# Mutating a minibinder against a DinB-like protein

This site on a DinB-like domain-containing protein from Paenibacillaceae poses a mixed chemical problem. Its helices present histidines beside aromatic rings, and its loops interleave hydrophobic and charged side chains. A binder has to cover the greasy surface without stranding polar groups.

Target sequence: MSDKMVAVLRRQFEPSLEMLQQLVEAGPDELWLDTKQKYWKHIFHTATSMKFWFRLQKEEEFIIPDFGRDITEALDEDCTDYPTKEEMTNYIQDIAGVARTFLDQLTDDNVLDPCVLFAEITKMDVVLMQIRHVQHHVGYCNSILNSNALEAVKWV

Starting binder, 89 residues: RRRRRLRRLRRFILQFFKVSDDLRRFLDRLIDADDPDEFEDIADDYLERNGEGKTIEELESSSSSSSSESSDEQILFLFFAAFKQDYDK

Modelled complex:
Amino acid sequence: MSDKMVAVLRRQFEPSLEMLQQLVEAGPDELWLDTKQKYWKHIFHTATSMKFWFRLQKEEEFIIPDFGRDITEALDEDCTDYPTKEEMTNYIQDIAGVARTFLDQLTDDNVLDPCVLFAEITKMDVVLMQIRHVQHHVGYCNSILNSNALEAVKWV
Amino acid sequence: RRRRRLRRLRRFILQFFKVSDDLRRFLDRLIDADDPDEFEDIADDYLERNGEGKTIEELESSSSSSSSESSDEQILFLFFAAFKQDYDK
């Protein structure tokens, strides 16, 4: 009866978020520190994209943490430091809160309304785009794991 | 700092939203702008060339009609807001 479309979106979003979190635990320290494979950058980039898109107001300040060090999520830019796994886990948890707040505002009556950023992109589109994007980078990181003789994270 | 932030914004928009080659080139110019006046001149040039009847400042003040704005206008607005936010700090 209540908000069936939103329930479907939430049911599909939460497993994607869980798989992203699994990547932090799955990557051993030597892989995490390998600047050529960019394993943590894929994770950081993915979480940051969710922060950008799941805003409730157009004018919200967009701040990406650098943890006081030379850190960037950009796959095409170098940096000299890295987030610790604890820092990344905490960031993903913060972004999970942002995503859940966005989802909590959705109803079946408003899910097809424009998102706050672009009139041609619905709130439903924002959720689906993030699911697609998370799975894209989870797949990329799984390939990196496999290339290092490690198991892909579990599908959930 | 400002240029890094604007390059991040470009990245996130372009991942999920296709823009014309012309707008993409203008975004590169906007990222390199030194102050808000230069930014506005570049943005207004794009809006005029593409038949938009608004300036970037008018887009900022007309947020109540956001459903009628084009994707290009919204992208320029986001860049302008981000530019001013960093410049004021």
């Amino acid at each position: 009866m209540s908000d069936k479309m939103v329930a479907v979106l939430r049911r599909q979003f939460e497993p994607s978020l869980e798989m992203l979190q699994q990547l932090v635990e799955a990557g051993p320290d030597e892989l995490w520190l390998d600047t050529k494979q960019k394993y943590w950058k894929h994770i950081f980039h993915t979480a940051t994209s969710m922060k950008f898109w799941f805003r409730l107001q157009k004018e919200e300040e967009f701040i990406i943490p650098d943890f006081g060090r030379d850190i960037t999520e950009a796959l095409d830019e170098d940096c000299t430091d890295y987030p610790t796994k604890e820092e990344m886990t905490n960031y993903i948890q913060d972004i999970a809160g942002v995503a859940r707040t966005f989802l909590d505002q959705l109803t079946d009556d408003n899910v097809l309304d424009p998102c706050v950023l672009f009139a041609e992109i619905t709130k439903m589109d924002v959720v689906l785009m993030q699911i697609r994007h998370v799975q894209h980078h989870v797949g990329y990181c799984n390939s990196i794991l496999n290339s290092n003789a490690l198991e892909a994270v579990k599908w959930v | 700092r400002r240029r890094r932030r604007l390059r991040r914004l470009r990245r996130f928009i372009l991942q999920f939203f296709k823009v014309s080659d012309d707008l993409r080139r203008f975004l590169d110019r906007l990222i390199d702008a030194d102050d808000p006046d230069e930014f506005e001149d570049i943005a207004d040039d794009y809006l005029e060339r593409n038949g938009e009847g608004k300036t970037i400042e008018e887009l900022e003040s007309s947020s109540s009609s956001s459903s009628s704005e084009s994707s290009d206008e919204q992208i320029l607005f986001l860049f302008f807001a981000a530019f001013k936010q960093d410049y004021d700090k």

Nothing was measured in a lab; all structures and outcomes were computed. A script mutated the binder, and each variant was built on and compared with the incumbent, the best design so far. The starting binder had no reliably predicted placement on the target.

## L9F/F12R/L78E

The binder's Leu9 and Phe12 lay in helix 1 and Leu78 in helix 5, with no assignable contacts. The variant was predicted to bind worse and was dropped. Its placement remained uncertain, though charging two hydrophobic positions may have removed useful packing surface.

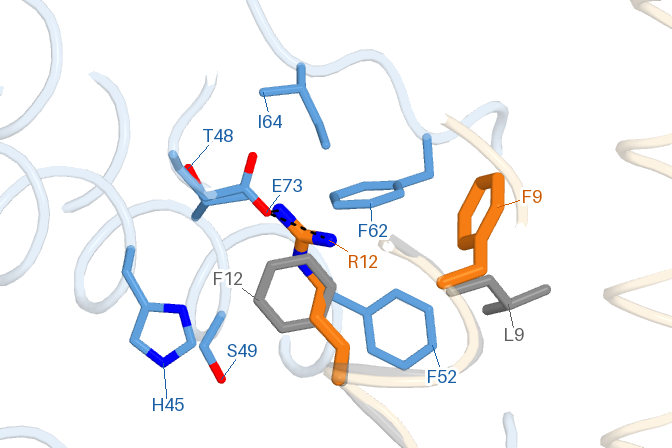
F12R and L9F near the target's His45, Phe52 and Phe62, with old side chains gray, new ones orange and target residues blue. Each close-up shows one of several predicted models, with close polar atoms joined by dashes; the text counts only contacts that most of the models share.

## F16I/I75V/L78R

Phe16 in binder helix 1 and Ile75 in helix 5 shrank, while Leu78 became positively charged; their partners were unknown. These mutations rendered the binder less potent in the prediction and were discarded. With no dependable complex, the cause could not be located.

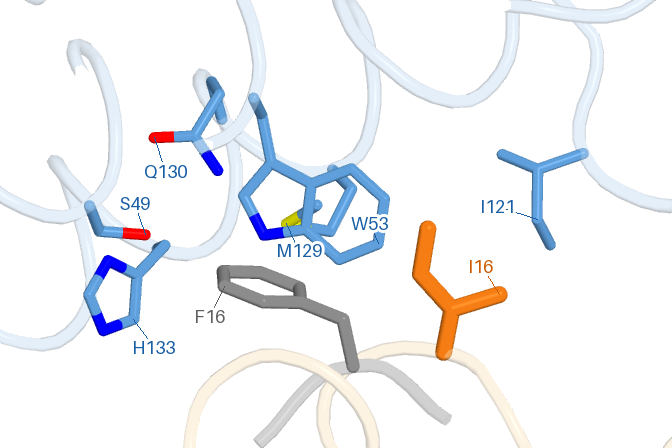
F16I near the target's Trp53, Met129 and His133.

## L9G/L78M

The binder's Leu9 lost its side chain and Leu78 took a more flexible one, again without known contacts. Per the model, L9G/L78M probably lowered affinity, so it was rejected. No reliable placement emerged, but glycine may have loosened helix 1.

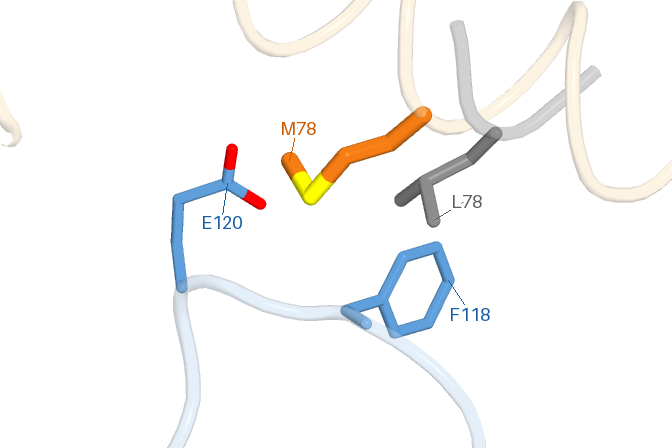
L78M near the target's Phe118 and Glu120, with the old binder overlaid on the new pose.

## F16V/Q74H

Valine replaced the binder's Phe16 and histidine replaced Gln74 in helix 5, neither having established partners. The variant was predicted to bind worse and was set aside. It also lacked a trustworthy placement. Both variants that shortened Phe16 had now lost, although each carried other changes.

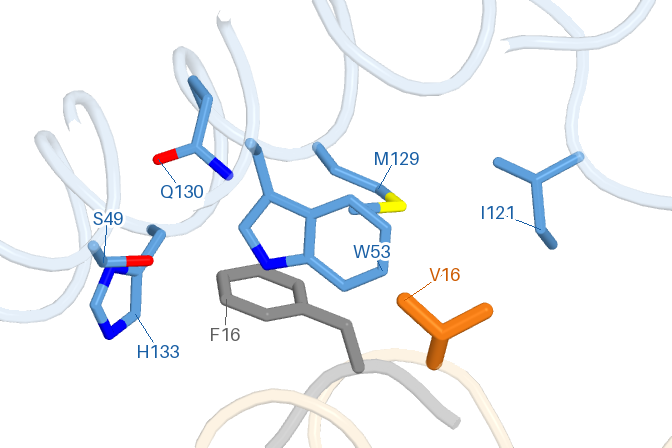
F16V near the target's Trp53, Met129 and His133.

## F17W

The binder's Phe17, in the loop after helix 1, had no assignable contacts. F17W rendered the binder neither more nor less potent by prediction, and the incumbent stayed. The larger ring did not settle how the proteins met.

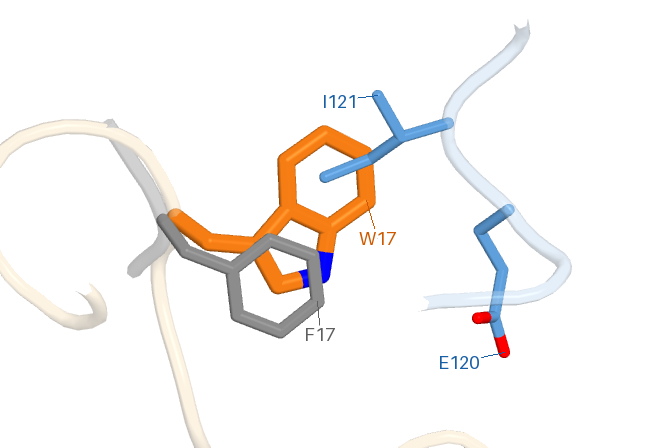
F17W near the target's Glu120 and Ile121.

## Q85H/K89H

Gln85 and Lys89 lay in the binder's C-terminal tail, with partners unknown. Per the model, making both histidine probably did not alter affinity, and the pair was not kept. The complex remained undefined.

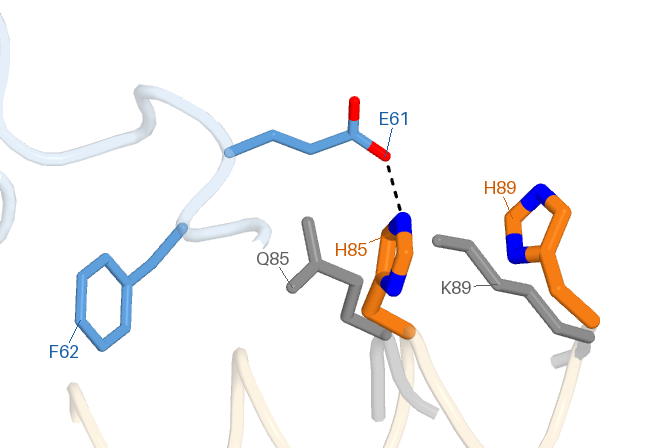
Q85H and K89H, with the target's Glu61 and Phe62.

## Q15E/T55E

The binder's Gln15 in helix 1 and Thr55 in a loop, both without assignable contacts, became glutamates. The variant was predicted to bind better and became the incumbent.

A credible complex now appeared. Glu15 hydrogen-bonded to the target's His45 and His133 and packed against the latter, whereas Glu55 made no persistent contact. A carboxylate is a strong acceptor for histidine NH groups, so Glu15 plausibly anchored the helix, although it was never tested alone.

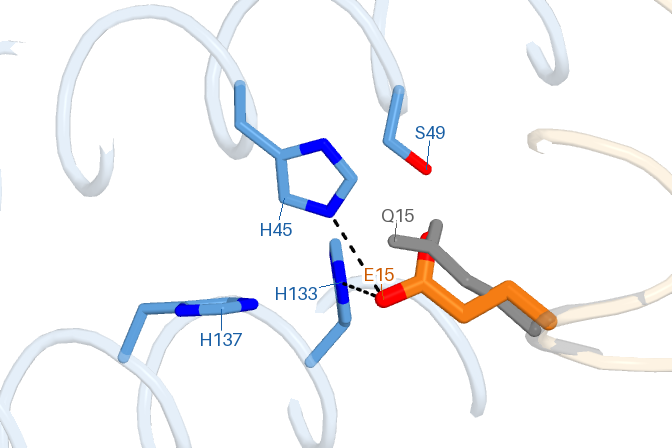
Q15E near the target's His45, His133 and His137.

## R8Q/L9V/F17L

The binder's Arg8 lay against the target's Ile64 and formed a salt bridge with Glu73. Leu9 touched the target's Phe52, and Phe17 its Phe118 and Ile121. The three mutations rendered the binder more potent in the prediction and were carried forward.

All three smaller side chains kept their packing partners, though the salt bridge disappeared, as did binder Leu78's contact with target Lys58. Meanwhile, the binder's Arg5 hydrogen-bonded to the target's Phe62 backbone, Arg7 paired with Glu77, and Arg11 reached His45. Reduced bulk may have let helix 1 seat better, but no single mutation could be credited.

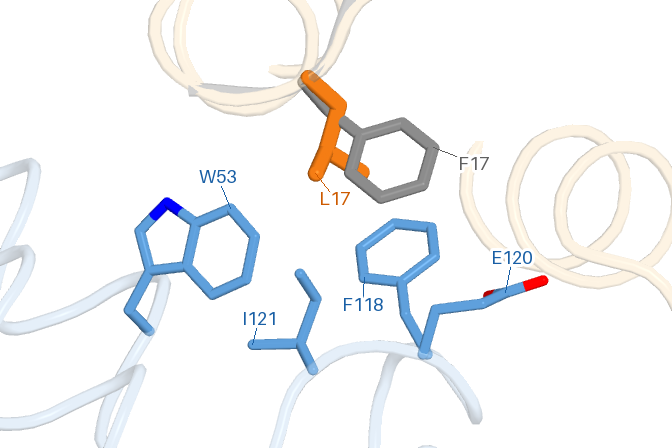
F17L near the target's Trp53, Phe118 and Ile121.

## A81I

Ala81, in binder helix 5, made no lasting contact with the target. Per the model, A81I probably boosted affinity, and it was adopted. Ile81 packed against the target's Lys58 and Glu59, while binder Glu69 lost its salt bridge to Lys58. Charged side chains have nonpolar stems, and isoleucine probably covered surface that alanine could not reach.

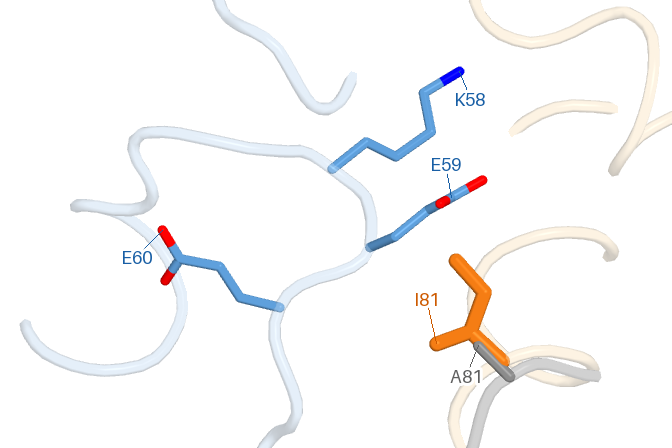
A81I near the target's Lys58, Glu59 and Glu60.

## Q8K/I13V/E60K

In binder helix 1, Gln8 touched the target's Ile64, and Ile13 its Phe52 and Phe118; Glu60 in helix 4 had no steady partner. The variant was predicted to bind about as well, leaving the incumbent in place.

Val13 kept both aromatic partners, and Lys60 stayed unengaged. Lys8 added a hydrogen bond to the target's Thr72 and a salt bridge to Glu73, but binder Arg4 lost one to target Asp70. Exposed polar interactions may simply have been exchanged.

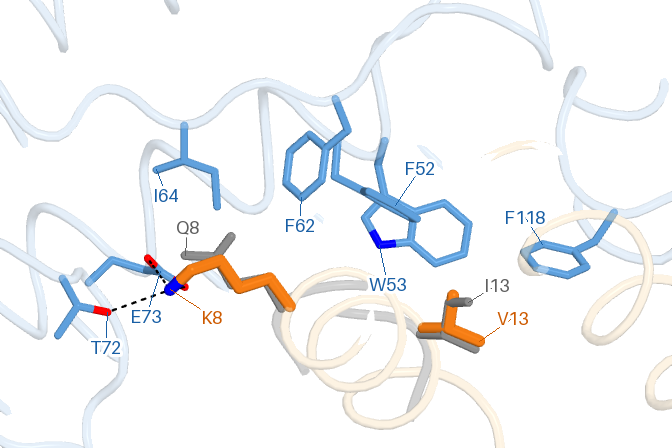
Q8K and I13V near the target's Phe52, Ile64, Glu73 and Phe118.

## F16S/L78F/Q85D

The binder's Phe16 packed on the target's Trp53, Met129 and His133, Leu78 on its Leu117 and Phe118, and Gln85 on its Glu61. These mutations rendered the binder far less potent by prediction and were rejected.

Ser16 retained only Trp53, Phe78 shifted to Phe52, Arg55 and Leu117, and Asp85 only grazed Glu61. Binder Glu15 also lost its hydrogen bond to target His133, and Val9 and Phe12 each lost an interaction. An emptied pocket, crowding at position 78 and repulsion between acids could all have contributed.

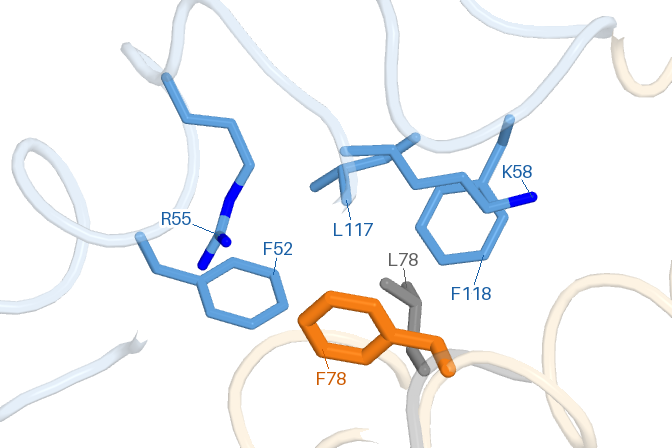
L78F near the target's Phe52, Arg55, Leu117 and Phe118.

## R3K/E57K

Neither Arg3 in binder helix 1 nor Glu57 in helix 4 touched the target consistently. Per the model, R3K/E57K probably boosted affinity, and it became the incumbent. Neither lysine made steady contact. Among other shifts, binder Gln74 gained a hydrogen bond to target Glu120 and Leu78 reached Phe62, but the contacts offered no direct explanation.

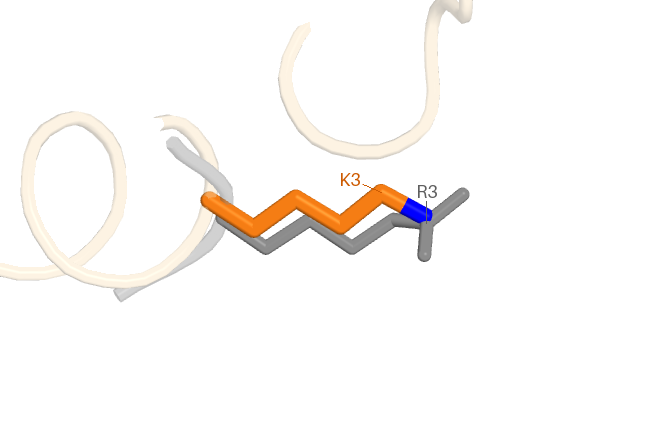
R3K, with no target residue near enough to draw.

## P36I/S71L/Y87D

Ser71 in binder helix 5 hydrogen-bonded to the target's Glu120, while Pro36 in helix 3 and Tyr87 in the tail had no steady contacts. The variant was predicted to bind better and was kept.

Leu71 packed on the target's Phe118 and Glu120, while binder Leu78 left Phe118; Ile36 and Asp87 stayed unengaged. Covering an aromatic ring may have been worth more than serine's hydrogen bond, though the other two mutations could have helped indirectly.

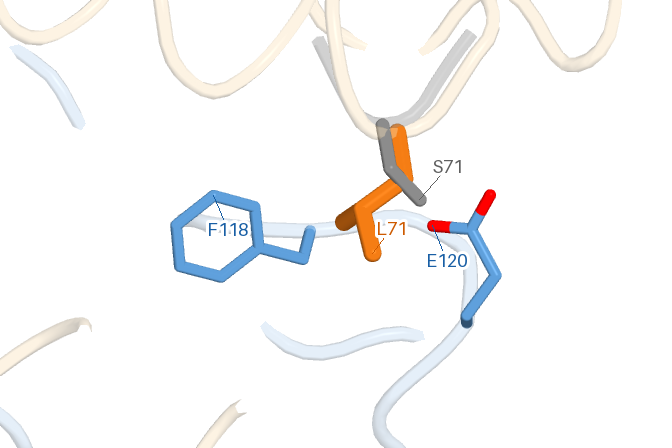
S71L near the target's Phe118 and Glu120.

## Y46F

Tyr46, in binder helix 3, had no persistent target partner. Y46F left predicted potency essentially unchanged and was not retained. Phe46 found no partner either, suggesting the hydroxyl mattered little to binding.

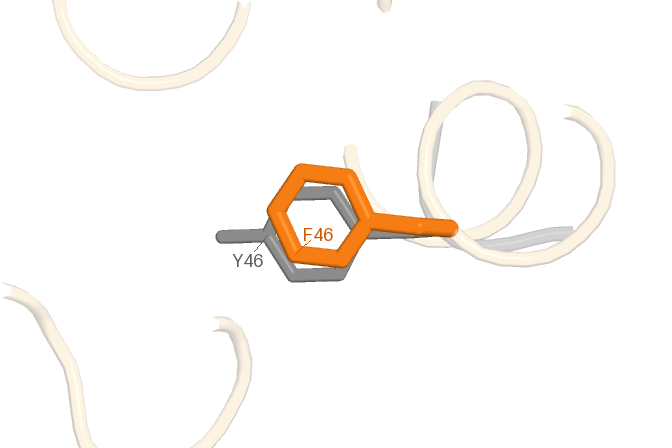
Y46F, with no target residue within drawing range.

## I42L/F77S

Ile42 in binder helix 3 made no steady contact, while Phe77 in helix 5 rested on the target's Lys58. Per the model, I42L/F77S probably did not alter affinity, so the incumbent stood. Leu42 stayed unengaged, Ser77 hydrogen-bonded to Lys58, and binder Ser65 reached the target's Leu117 and Phe118. Lysine, with its greasy stem and charged tip, apparently accepted either kind of neighbor.

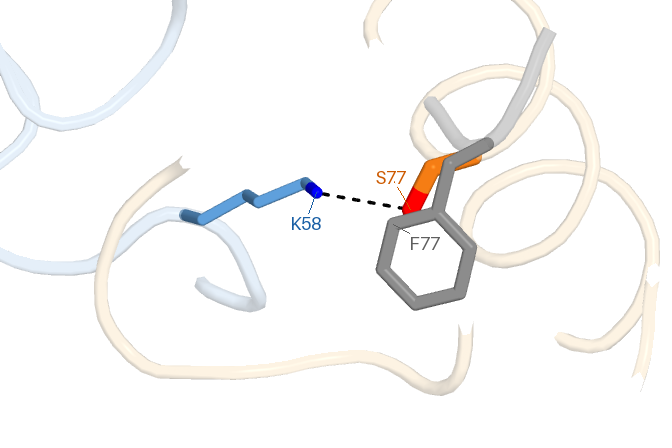
F77S near the target's Lys58.

## A33V/E69A

Both positions lay in binder loops: Ala33 had no steady contact, and Glu69 only brushed the target's Glu120. The variant was predicted to bind about as well and was not adopted. The contacts at both positions stayed much the same, consistent with peripheral roles.

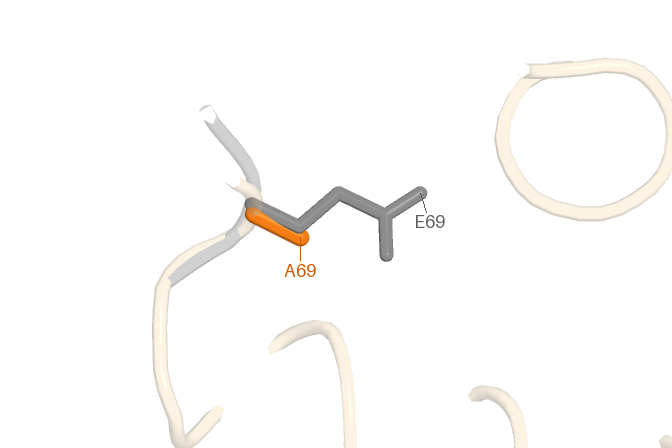
E69A, with no target residue close enough to show.

## F12T

The binder's Phe12 packed against the target's His45, Thr48, Ser49, Phe52 and Glu73, and its backbone hydrogen-bonded to Trp53. F12T rendered the binder less potent in the prediction and was discarded.

Thr12 kept the backbone bond but packed only on Phe52 and Trp53. Threonine was probably too small to fill the ring's space, and a new salt bridge from binder Arg11 to target Asp76 did not compensate. This agreed with the earlier loss by the variant containing F12R.

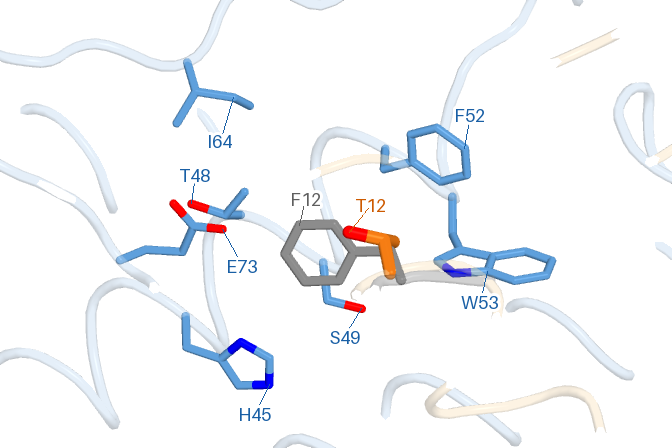
F12T near the target's His45, Thr48, Ser49, Phe52 and Trp53.

## S66D

Ser66, in a binder loop, had no lasting target contact. Per the model, S66D probably left affinity unchanged, and it was not kept. Asp66 likewise found no partner, which may explain the indifference to its charge.

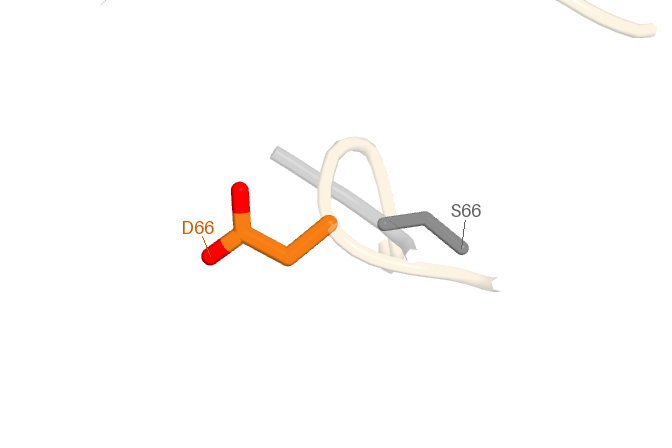
S66D, with no target residue near enough to draw.

## The final design and what the target wants

The best design combined Q15E/T55E, R8Q/L9V/F17L, A81I, R3K/E57K and P36I/S71L/Y87D. It had a confidently modelled interface and was predicted to bind far better than the start.

Final sequence: RRKRRLRQVRRFILEFLKVSDDLRRFLDRLIDADDIDEFEDIADDYLERNGEGKEIKELESSSSSSSSESLDEQILFLFFIAFKQDDDK

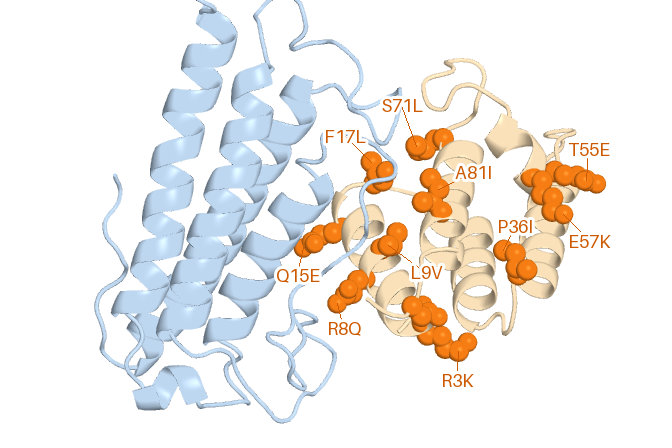
The final complex, with the target pale blue, the binder pale orange and side chains differing from the start as orange spheres.

The predictions favored an interface carried mainly by binder helices 1 and 5. Helix 1 placed a large aromatic at position 12 against the target's His45 and Phe52, a carboxylate at 15 between His45 and His133, and another aromatic at 16 against Trp53 and Met129. Aliphatic side chains at 9, 13 and 17 sufficed to cover the target's Phe52, Phe118 and Ile121, while the binder's Arg7 and Arg11 paired with acids in the loop bearing Glu73 and Glu77.

Along helix 5, the predictions favored aliphatic residues: Leu71 and Ile75 on the target's Phe118, Leu78 on Phe62 and Leu117, and Ile81 on Lys58 and Glu59. The binder's Gln74 and Gln85 added hydrogen bonds to the target's loops.

The clearest change to avoid was shrinking the binder's Phe12. Every variant that replaced Phe16 or Leu78 also fared worse, though always alongside other mutations. Additional polar contacts at the edge did not reliably improve predicted binding.